The target was a lipocalin-like domain-containing protein from Prevotella. Its binding site spread across strands, loops and short helical stretches, mixing aromatic and aliphatic side chains with many charged ones.

Target sequence: MNTIKKLATCCIALAAALNANAIGTETTSTAVCVQNINAQWTGDATGFWKARIGANVKDIPNSCPGLYSKVDKTDFGDGTYLYSYLKNEEEVFSVTTDDAGTINSVSIAMGSGIELSLMGIKVTADTKYHTLMKAVPTKIKWVLNLGELRLNLGSEKVYCEPFIRDLTQRGQNKLAKMKDTERLIPVTLTDIEPDAILWKITIE

The starting binder was a 75-residue minibinder with three helices: MKKKRIKNRKLYKLIFRRLKHMLKYLERKGEEDSPIFKFIRDLRLELNKDIPKKSKEDFEKYKKLVKGLMKEVFQ

Co-folded model of the target and the binder:
């Protein structure tokens, strides 16, 4: 076997290995997208797939067959950016970032095809606030400064946000009596309408 | 509404989050009692109540208003 044939054989094998590694690296995103019908679209309290706190948005591909086909980038004008991942003009998930593309918030749309495993509970398109409230003690935080209501899901960093209309009259009255200094109050099942469903989960 | 999903989620998030960013900025400056803070907070509460029914035209009106508020707040 001459030296040229040895070098050619080695280069071909090395190129095949490098191509397999490059395809493996690129296809990690593509393979996840292709294989993601049943198993890969499950998130947890730290995030979903590549959309995780502290990760970089550059690592999220601009399309993902079966999950989203379009990415809209919005400049908030204060050094913060919103990246919205869309299927048929509807949001599947979104992240916010700083100027460097570092993710500081992940938001997952209920009904998008992404499910979450939170505290041993599978959170889906049809999950009701009552289901979550029965599974864990939940806390409502009404902060005058932010004009928002949060239902914490095992931690203050993972939450959903009921609309005011998702509350019963009793829940709305309880909210109206909160002092601005109160961070957390107990919420009972009679405070939230029994058929109210989640619209998003936020991790930040 | 209780069984229906929110439409226009991208537009809602753009506006709702911009309002939050302004409130957090004003909070850090100790301006929670200012008229502009209260206006922005109340606008955010209004959005919380009516989201399922807002049209794209309604959201474009909010975008214009929010752009003006950002200019005033971050001055």
């Amino acid at each position: 076997m001459n030296t040229i044939k040895k070098l050619a054989t080695c280069c071909i094998a090395l190129a095949a290995a490098l191509n397999a590694n490059a395809i493996g690296t690129e296809t990690t995103s593509t393979a996840v997208c292709v294989q993601n019908i049943n198993a890969q679209w499950t998130g947890d309290a730290t995030g979903f797939w590549k959309a995780r706190i502290g990760a970089n948005v550059k690592d999220i591909p601009n399309s993902c067959p079966g999950l989203y086909s379009k990415v809209d980038k919005t400049d908030f004008g204060d050094g913060t950016y919103l990246y919205s991942y869309l299927k048929n003009e509807e949001e599947v998930f979104s992240v916010t970032t700083d100027d460097a593309g570092t993710i500081n918030s992940v938001s997952i749309a209920m009904g998008s095809g992404i499910e979450l495993s939170l505290m041993g509970i599978k959170v889906t398109a049809d999950t009701k606030y009552h289901t979550l409230m029965k599974a864990v003690p939940t806390k409502i935080k009404w902060v005058l400064n932010l004009g928002e209501l949060r239902l914490n899901l095992g931690s203050e960093k993972v939450y959903c946000e009921p609309f005011i209309r998702d509350l019963t009259q009793r829940g709305q009255n309880k909210l109206a009596k909160m002092k601005d200094t109160e961070r957390l109050i107990p919420v009972t099942l009679t405070d939230i309408e029994p058929d109210a469903i989640l619209w998003k989960i936020t991790i930040e | 509404m209780k069984k229906k999903r929110i439409k226009n989620r991208k537009l809602y998030k753009l506006i709702f989050r911009r309002l939050k960013h302004m409130l957090k900025y004003l909070e850090r400056k100790g301006e929670e009692d200012s008229p502009i803070f209260k206006f922005i907070r109340d606008l955010r509460l209004e959005l919380n109540k009516d989201i399922p029914k807002k049209s794209k035209e309604d959201f474009e009106k909010y975008k214009k208003l929010v752009k003006g508020l950002m200019k005033e707040v971050f001055q």

All structures and binding effects here were model predictions, and experiments might show something different. Substitutions always refer to the binder, and each design was built on the running best.

## Design 1

With K3R, K20Q and P52A, predicted affinity decreased sharply. Binder K20, in helix 1, had formed salt bridges with target E148 and E204, while K3 and P52 lay at the edge of the site. The model could not place the variant reliably. Losing K20's charge was a plausible cause, though it was not tested alone.

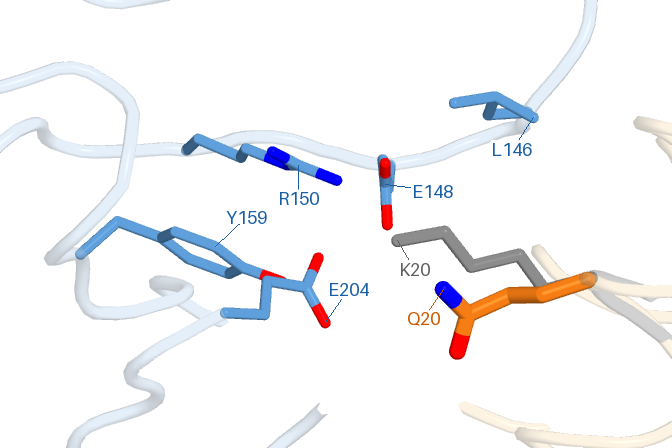
K20Q is laid onto the earlier pose near target E148, R150 and E204, with the old side chain gray, the new one orange and target residues blue. These views use one predicted model apiece and draw its polar contacts as dashes; the description keeps to bonds found in a majority of the models.

## Design 2

L14M and F37H also brought a large decrease in predicted affinity. Binder L14 had rested against target T74 and F76, and F37, in helix 2, against target N145. No dependable complex emerged, so it was unclear whether the flexible methionine or the more polar histidine mattered more.

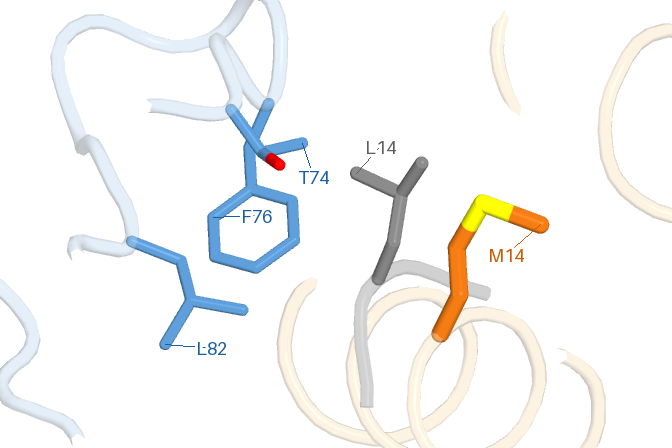
L14M is shown with target T74, F76 and L82.

## Design 3

Predicted affinity fell steeply with K20Q, R44A and F74L. Binder K20 and R44 had both paired with target E148, and R44 had also hydrogen-bonded to the backbone of target L146. Binder F74 had only grazed the site. The binding mode became uncertain, perhaps because E148 lost its positive partners.

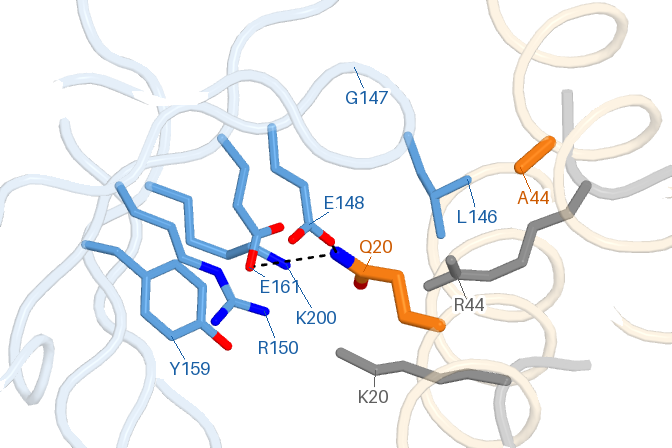
K20Q and R44A are shown with target L146, E148 and R150.

## Design 4

K3A, K20R and R41K decreased predicted affinity. Binder R20 kept the lysine's salt bridges and also reached target E161 and Y159, though it remained near the like-charged R150. Binder position 41 traded contact with target L144 for a salt bridge to D180, and position 3 stayed peripheral. The added polar contacts did not explain the decline.

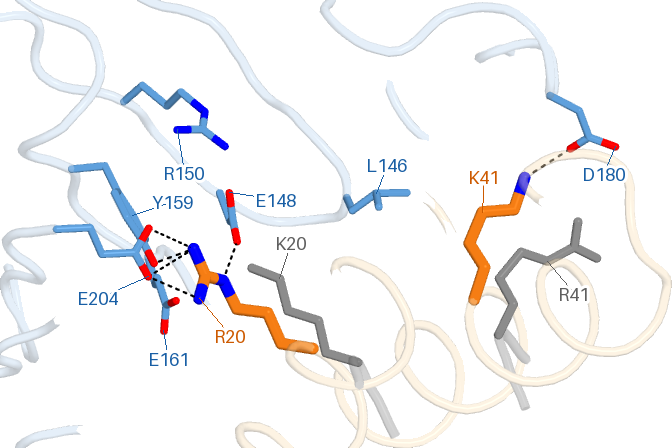
K20R and R41K are shown with target E148, Y159, E161, D180 and E204.

## Design 5

Combining L23Y, F37Y and R41Q lowered predicted affinity greatly. The original residues had covered target L146, N145 and L144, respectively. The variant had no trustworthy placement, which suggested that this helical patch tolerated extra bulk or altered polarity poorly.

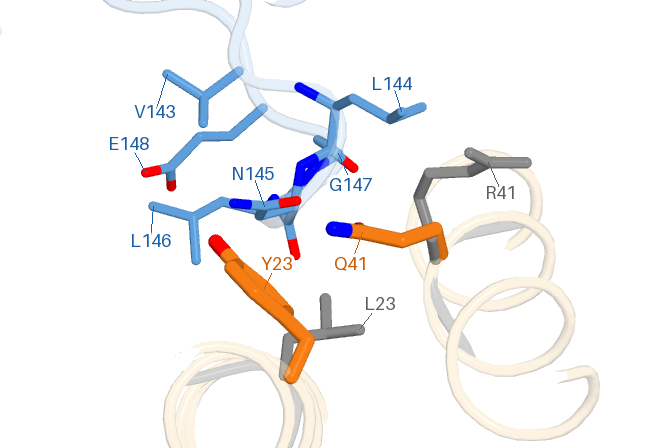
R41Q and L23Y are laid onto the earlier pose beside target L144, N145 and L146.

## Design 6

After I6P and K10G, predicted affinity decreased. Binder P6 kept contact with target F163 but lost W199, and G10 gave up the lysine's salt bridge to target D72. The binder moved, and its Y12 also left W199. Proline and glycine both tend to destabilize helices, which may have added to the cost.

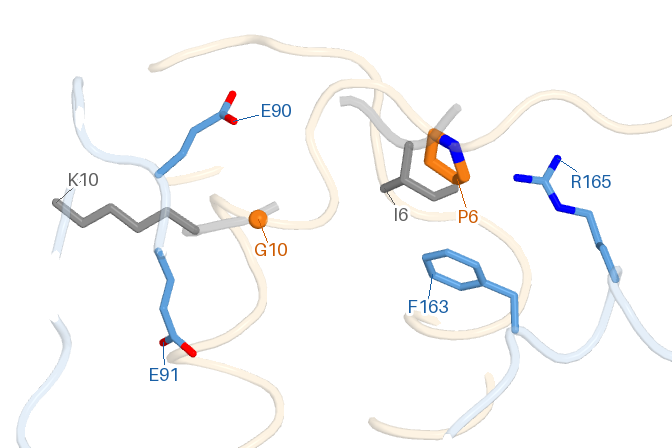
K10G and I6P are shown near target E90, E91 and F163, with the old binder laid onto the new pose.

## Design 7

K2Q with L23I produced a large drop in predicted affinity, and the model found no convincing arrangement. Binder K2 had made no lasting target contact, whereas L23 had leaned on target L146. Suspicion therefore fell on isoleucine, whose branch near the backbone might have fitted less well than leucine.

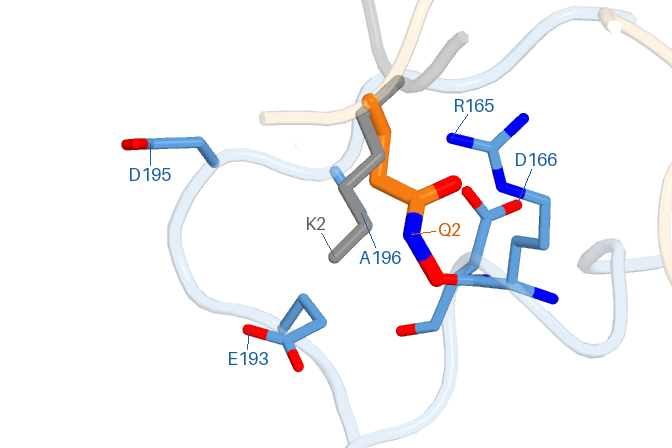
K2Q is shown with target R165, D166 and D195.

## Design 8

R18Y and F74V increased predicted affinity, and this design became the running best. Binder Y18 gave up arginine's hydrogen bond to the target D75 backbone but lay against both T74 and F76. In helix 3, V74 settled onto target D78, which phenylalanine had only brushed, and binder M70 met target F76. Closer packing around this loop probably helped, though the credit could not be divided.

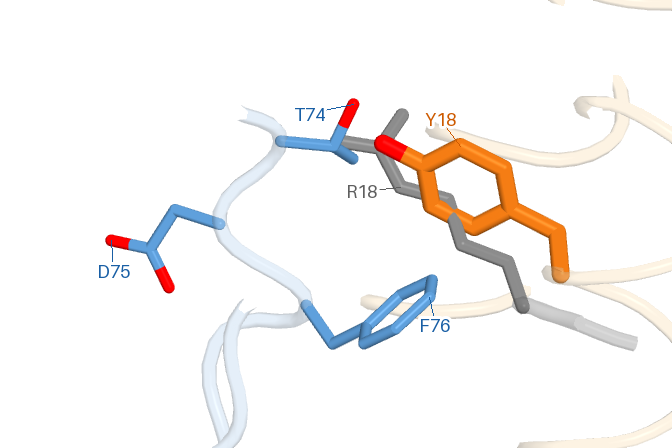
R18Y is shown with target T74, D75 and F76.

## Design 9

Predicted affinity went down with L14Q and R41L. Binder position 14 lost its light contact with target T74 and L82. In the running best, R41 had touched target G147 and formed a salt bridge with D180, and leucine preserved neither interaction. Either change could have contributed.

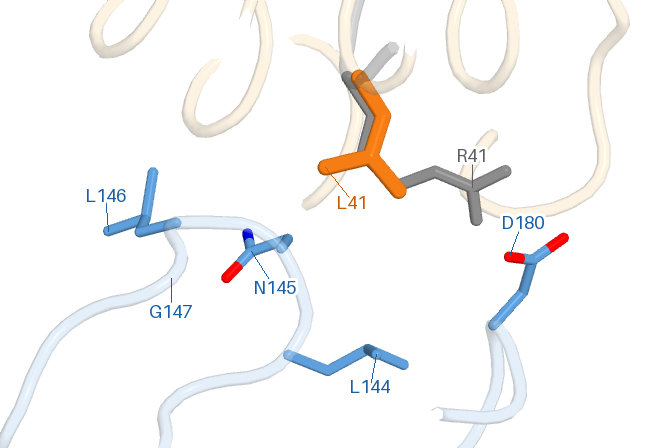
R41L is shown with target G147 and D180.

## Design 10

K10Q and Y18F led to a decrease in predicted affinity. Binder Q10 lost the lysine's salt bridges to target D72 and E89, contacting E90 and the E91 backbone instead. Without its hydroxyl, F18 kept target F76 but exchanged T74 for the target's L14. The binder also repositioned. As with glycine earlier, the missing charge at position 10 was a likely factor.

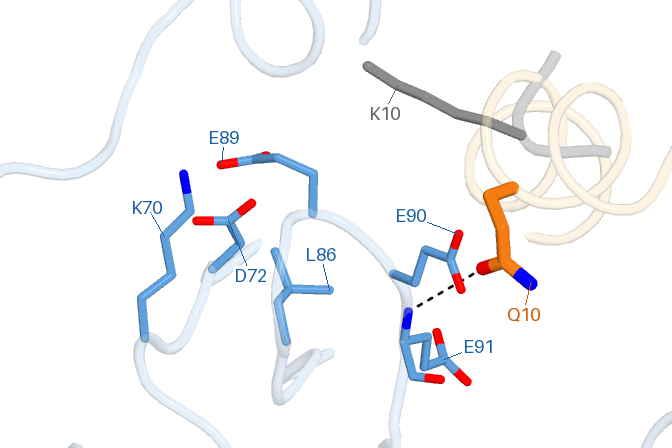
K10Q is shown with target D72, E89, E90 and E91.

## Design 11

N8K and Y12M left predicted affinity about unchanged, and neither was kept. Binder position 8 stayed clear of the target. Y12 had contacted target F163 and W199, while methionine held neither. That contact seemed dispensable, or was offset by new ones, such as binder I6 against target E90.

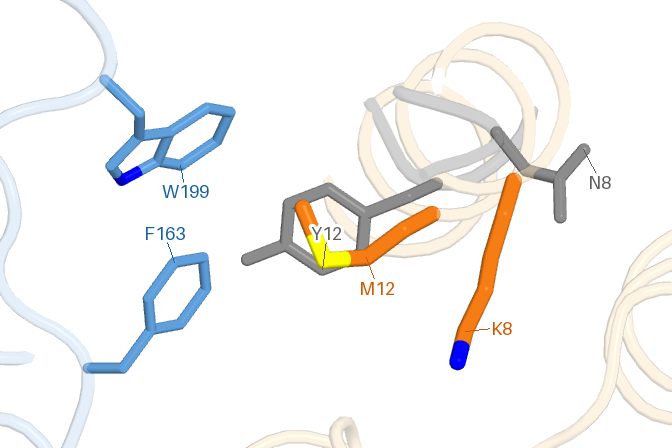
Y12M and N8K are shown with target F163 and W199.

## Design 12

With H21W and L45F, predicted affinity decreased substantially. Binder H21 had nestled among target F76, D78 and T80, hydrogen-bonding to D78, while L45 had only skimmed target I164. The variant could not be docked with confidence. Tryptophan may have been too large for the histidine's niche.

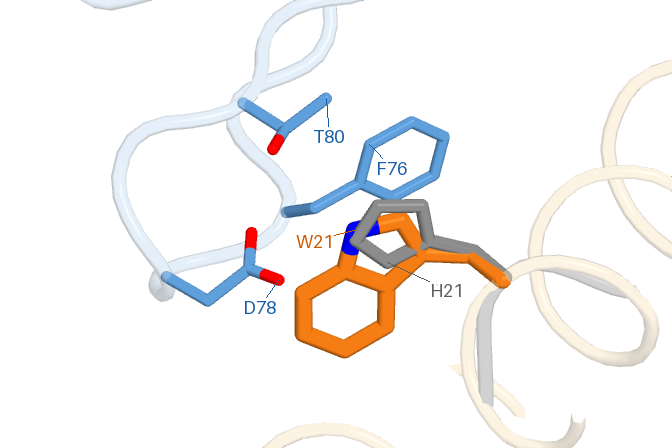
H21W is laid onto the earlier pose among target F76, D78 and T80.

## Design 13

Predicted affinity rose with K10R and M70N, and both were carried forward. Binder R10 retained the salt bridges to target D72 and E89 and no longer sat close to the target's positive K70. Binder N70 replaced methionine's packing against target F76 with a hydrogen bond to its backbone. Reduced repulsion and the new bond were both plausible contributors.

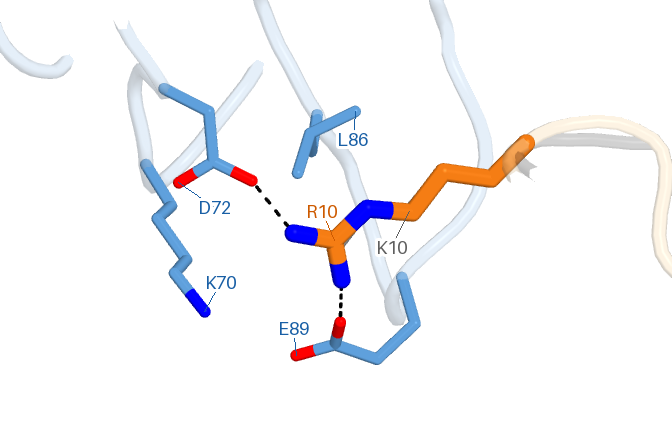
K10R is shown with target K70, D72, L86 and E89.

## Design 14

M1F and R41V reduced predicted affinity. Binder position 1 had no stable contact before or after. R41 now lay only loosely along target L144 to G147 and D180, and the shorter valine no longer reached L146 or D180. These faint contacts explained little, although every replacement of R41 had come in a design predicted to bind less well.

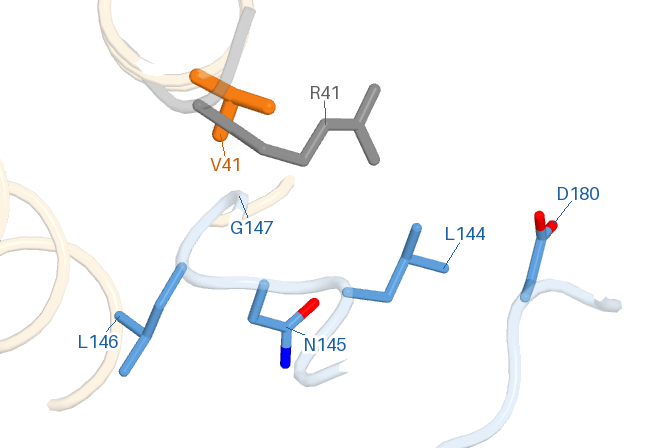
R41V is shown with target L144, N145, L146, G147 and D180.

## Design 15

K24M, R44K and P52D raised predicted affinity, giving a new running best. Binder M24 kept contact with target L146 but lost a salt bridge to E204. K44 preserved arginine's bonds to target E148 and the L146 backbone, while D52 left the interface. The binder resettled, so that its K7 paired with target E90 and its K13 hydrogen-bonded to target S94 and S107. The gain may have come from this overall fit.

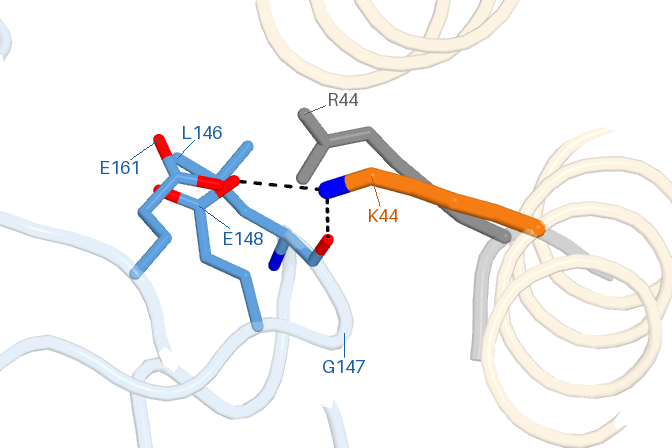
R44K is shown with target L146, G147 and E148.

## Design 16

Predicted affinity held roughly steady with K13E, L45F and K49R, so the running best stayed. Binder E13 lost the hydrogen bonds to target S94 and S107 and faced the like-charged E91, but gained a salt bridge to target K200. F45 contacted target W142, I164 and L175, and R49 remained against I164. Gains and losses may have cancelled as the binder shifted. This tolerance of L45F pointed toward H21W as the problem in design 12.

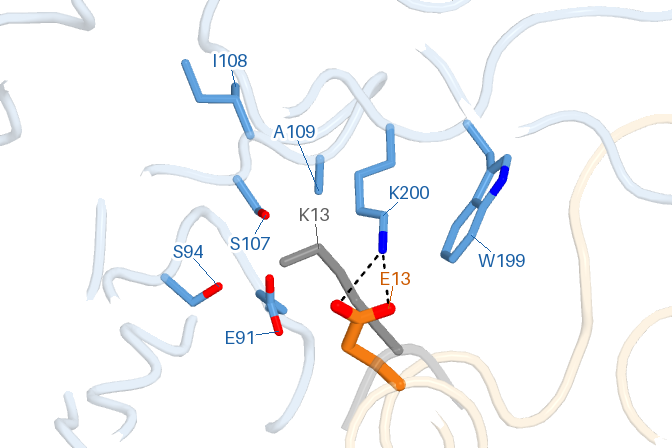
K13E is shown with target E91, S94, S107 and K200.

## What the predictions favored

The overall best was design 15, which carried K10R, R18Y, K24M, R44K, P52D, M70N and F74V. Its interface was modelled with confidence, and its predicted affinity was far above the start.

Final sequence: MKKKRIKNRRLYKLIFRYLKHMLMYLERKGEEDSPIFKFIRDLKLELNKDIDKKSKEDFEKYKKLVKGLNKEVVQ

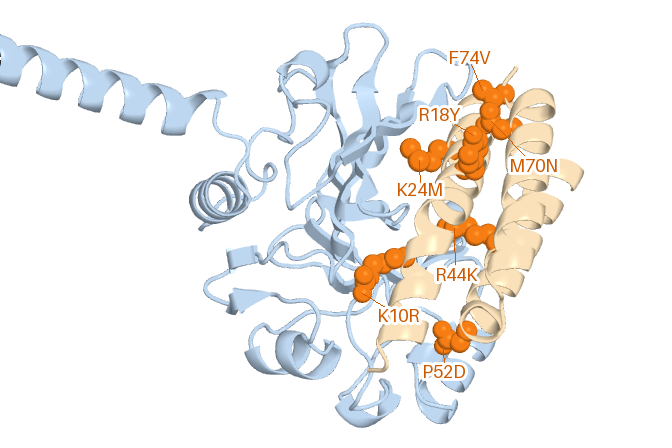
The final complex is shown with the target pale blue, the binder pale orange and the changed side chains as orange spheres.

Because substitutions came in groups, the lessons for single positions were inferences. The predictions favored positive side chains beside target E148, with lysine at binder position 20 and lysine or arginine at 44. They also favored arginine at 10, although in the final pose it lay against target A109 to G111, away from its earlier acidic partners.

Around the target's F76 loop, the preferred binder residues were tyrosine at 18, histidine at 21, asparagine at 70 and valine at 74. Target N145 and L146 were best served by leucine at 23, methionine at 24, phenylalanine at 37 and arginine at 41. Binder positions 8, 12, 13 and 49 appeared more forgiving.

The predictions argued against removing the charge at binder positions 10, 20 or 44, putting proline or glycine into helix 1, crowding position 21 with tryptophan, and replacing L14, L23, F37 or R41, even with similar side chains.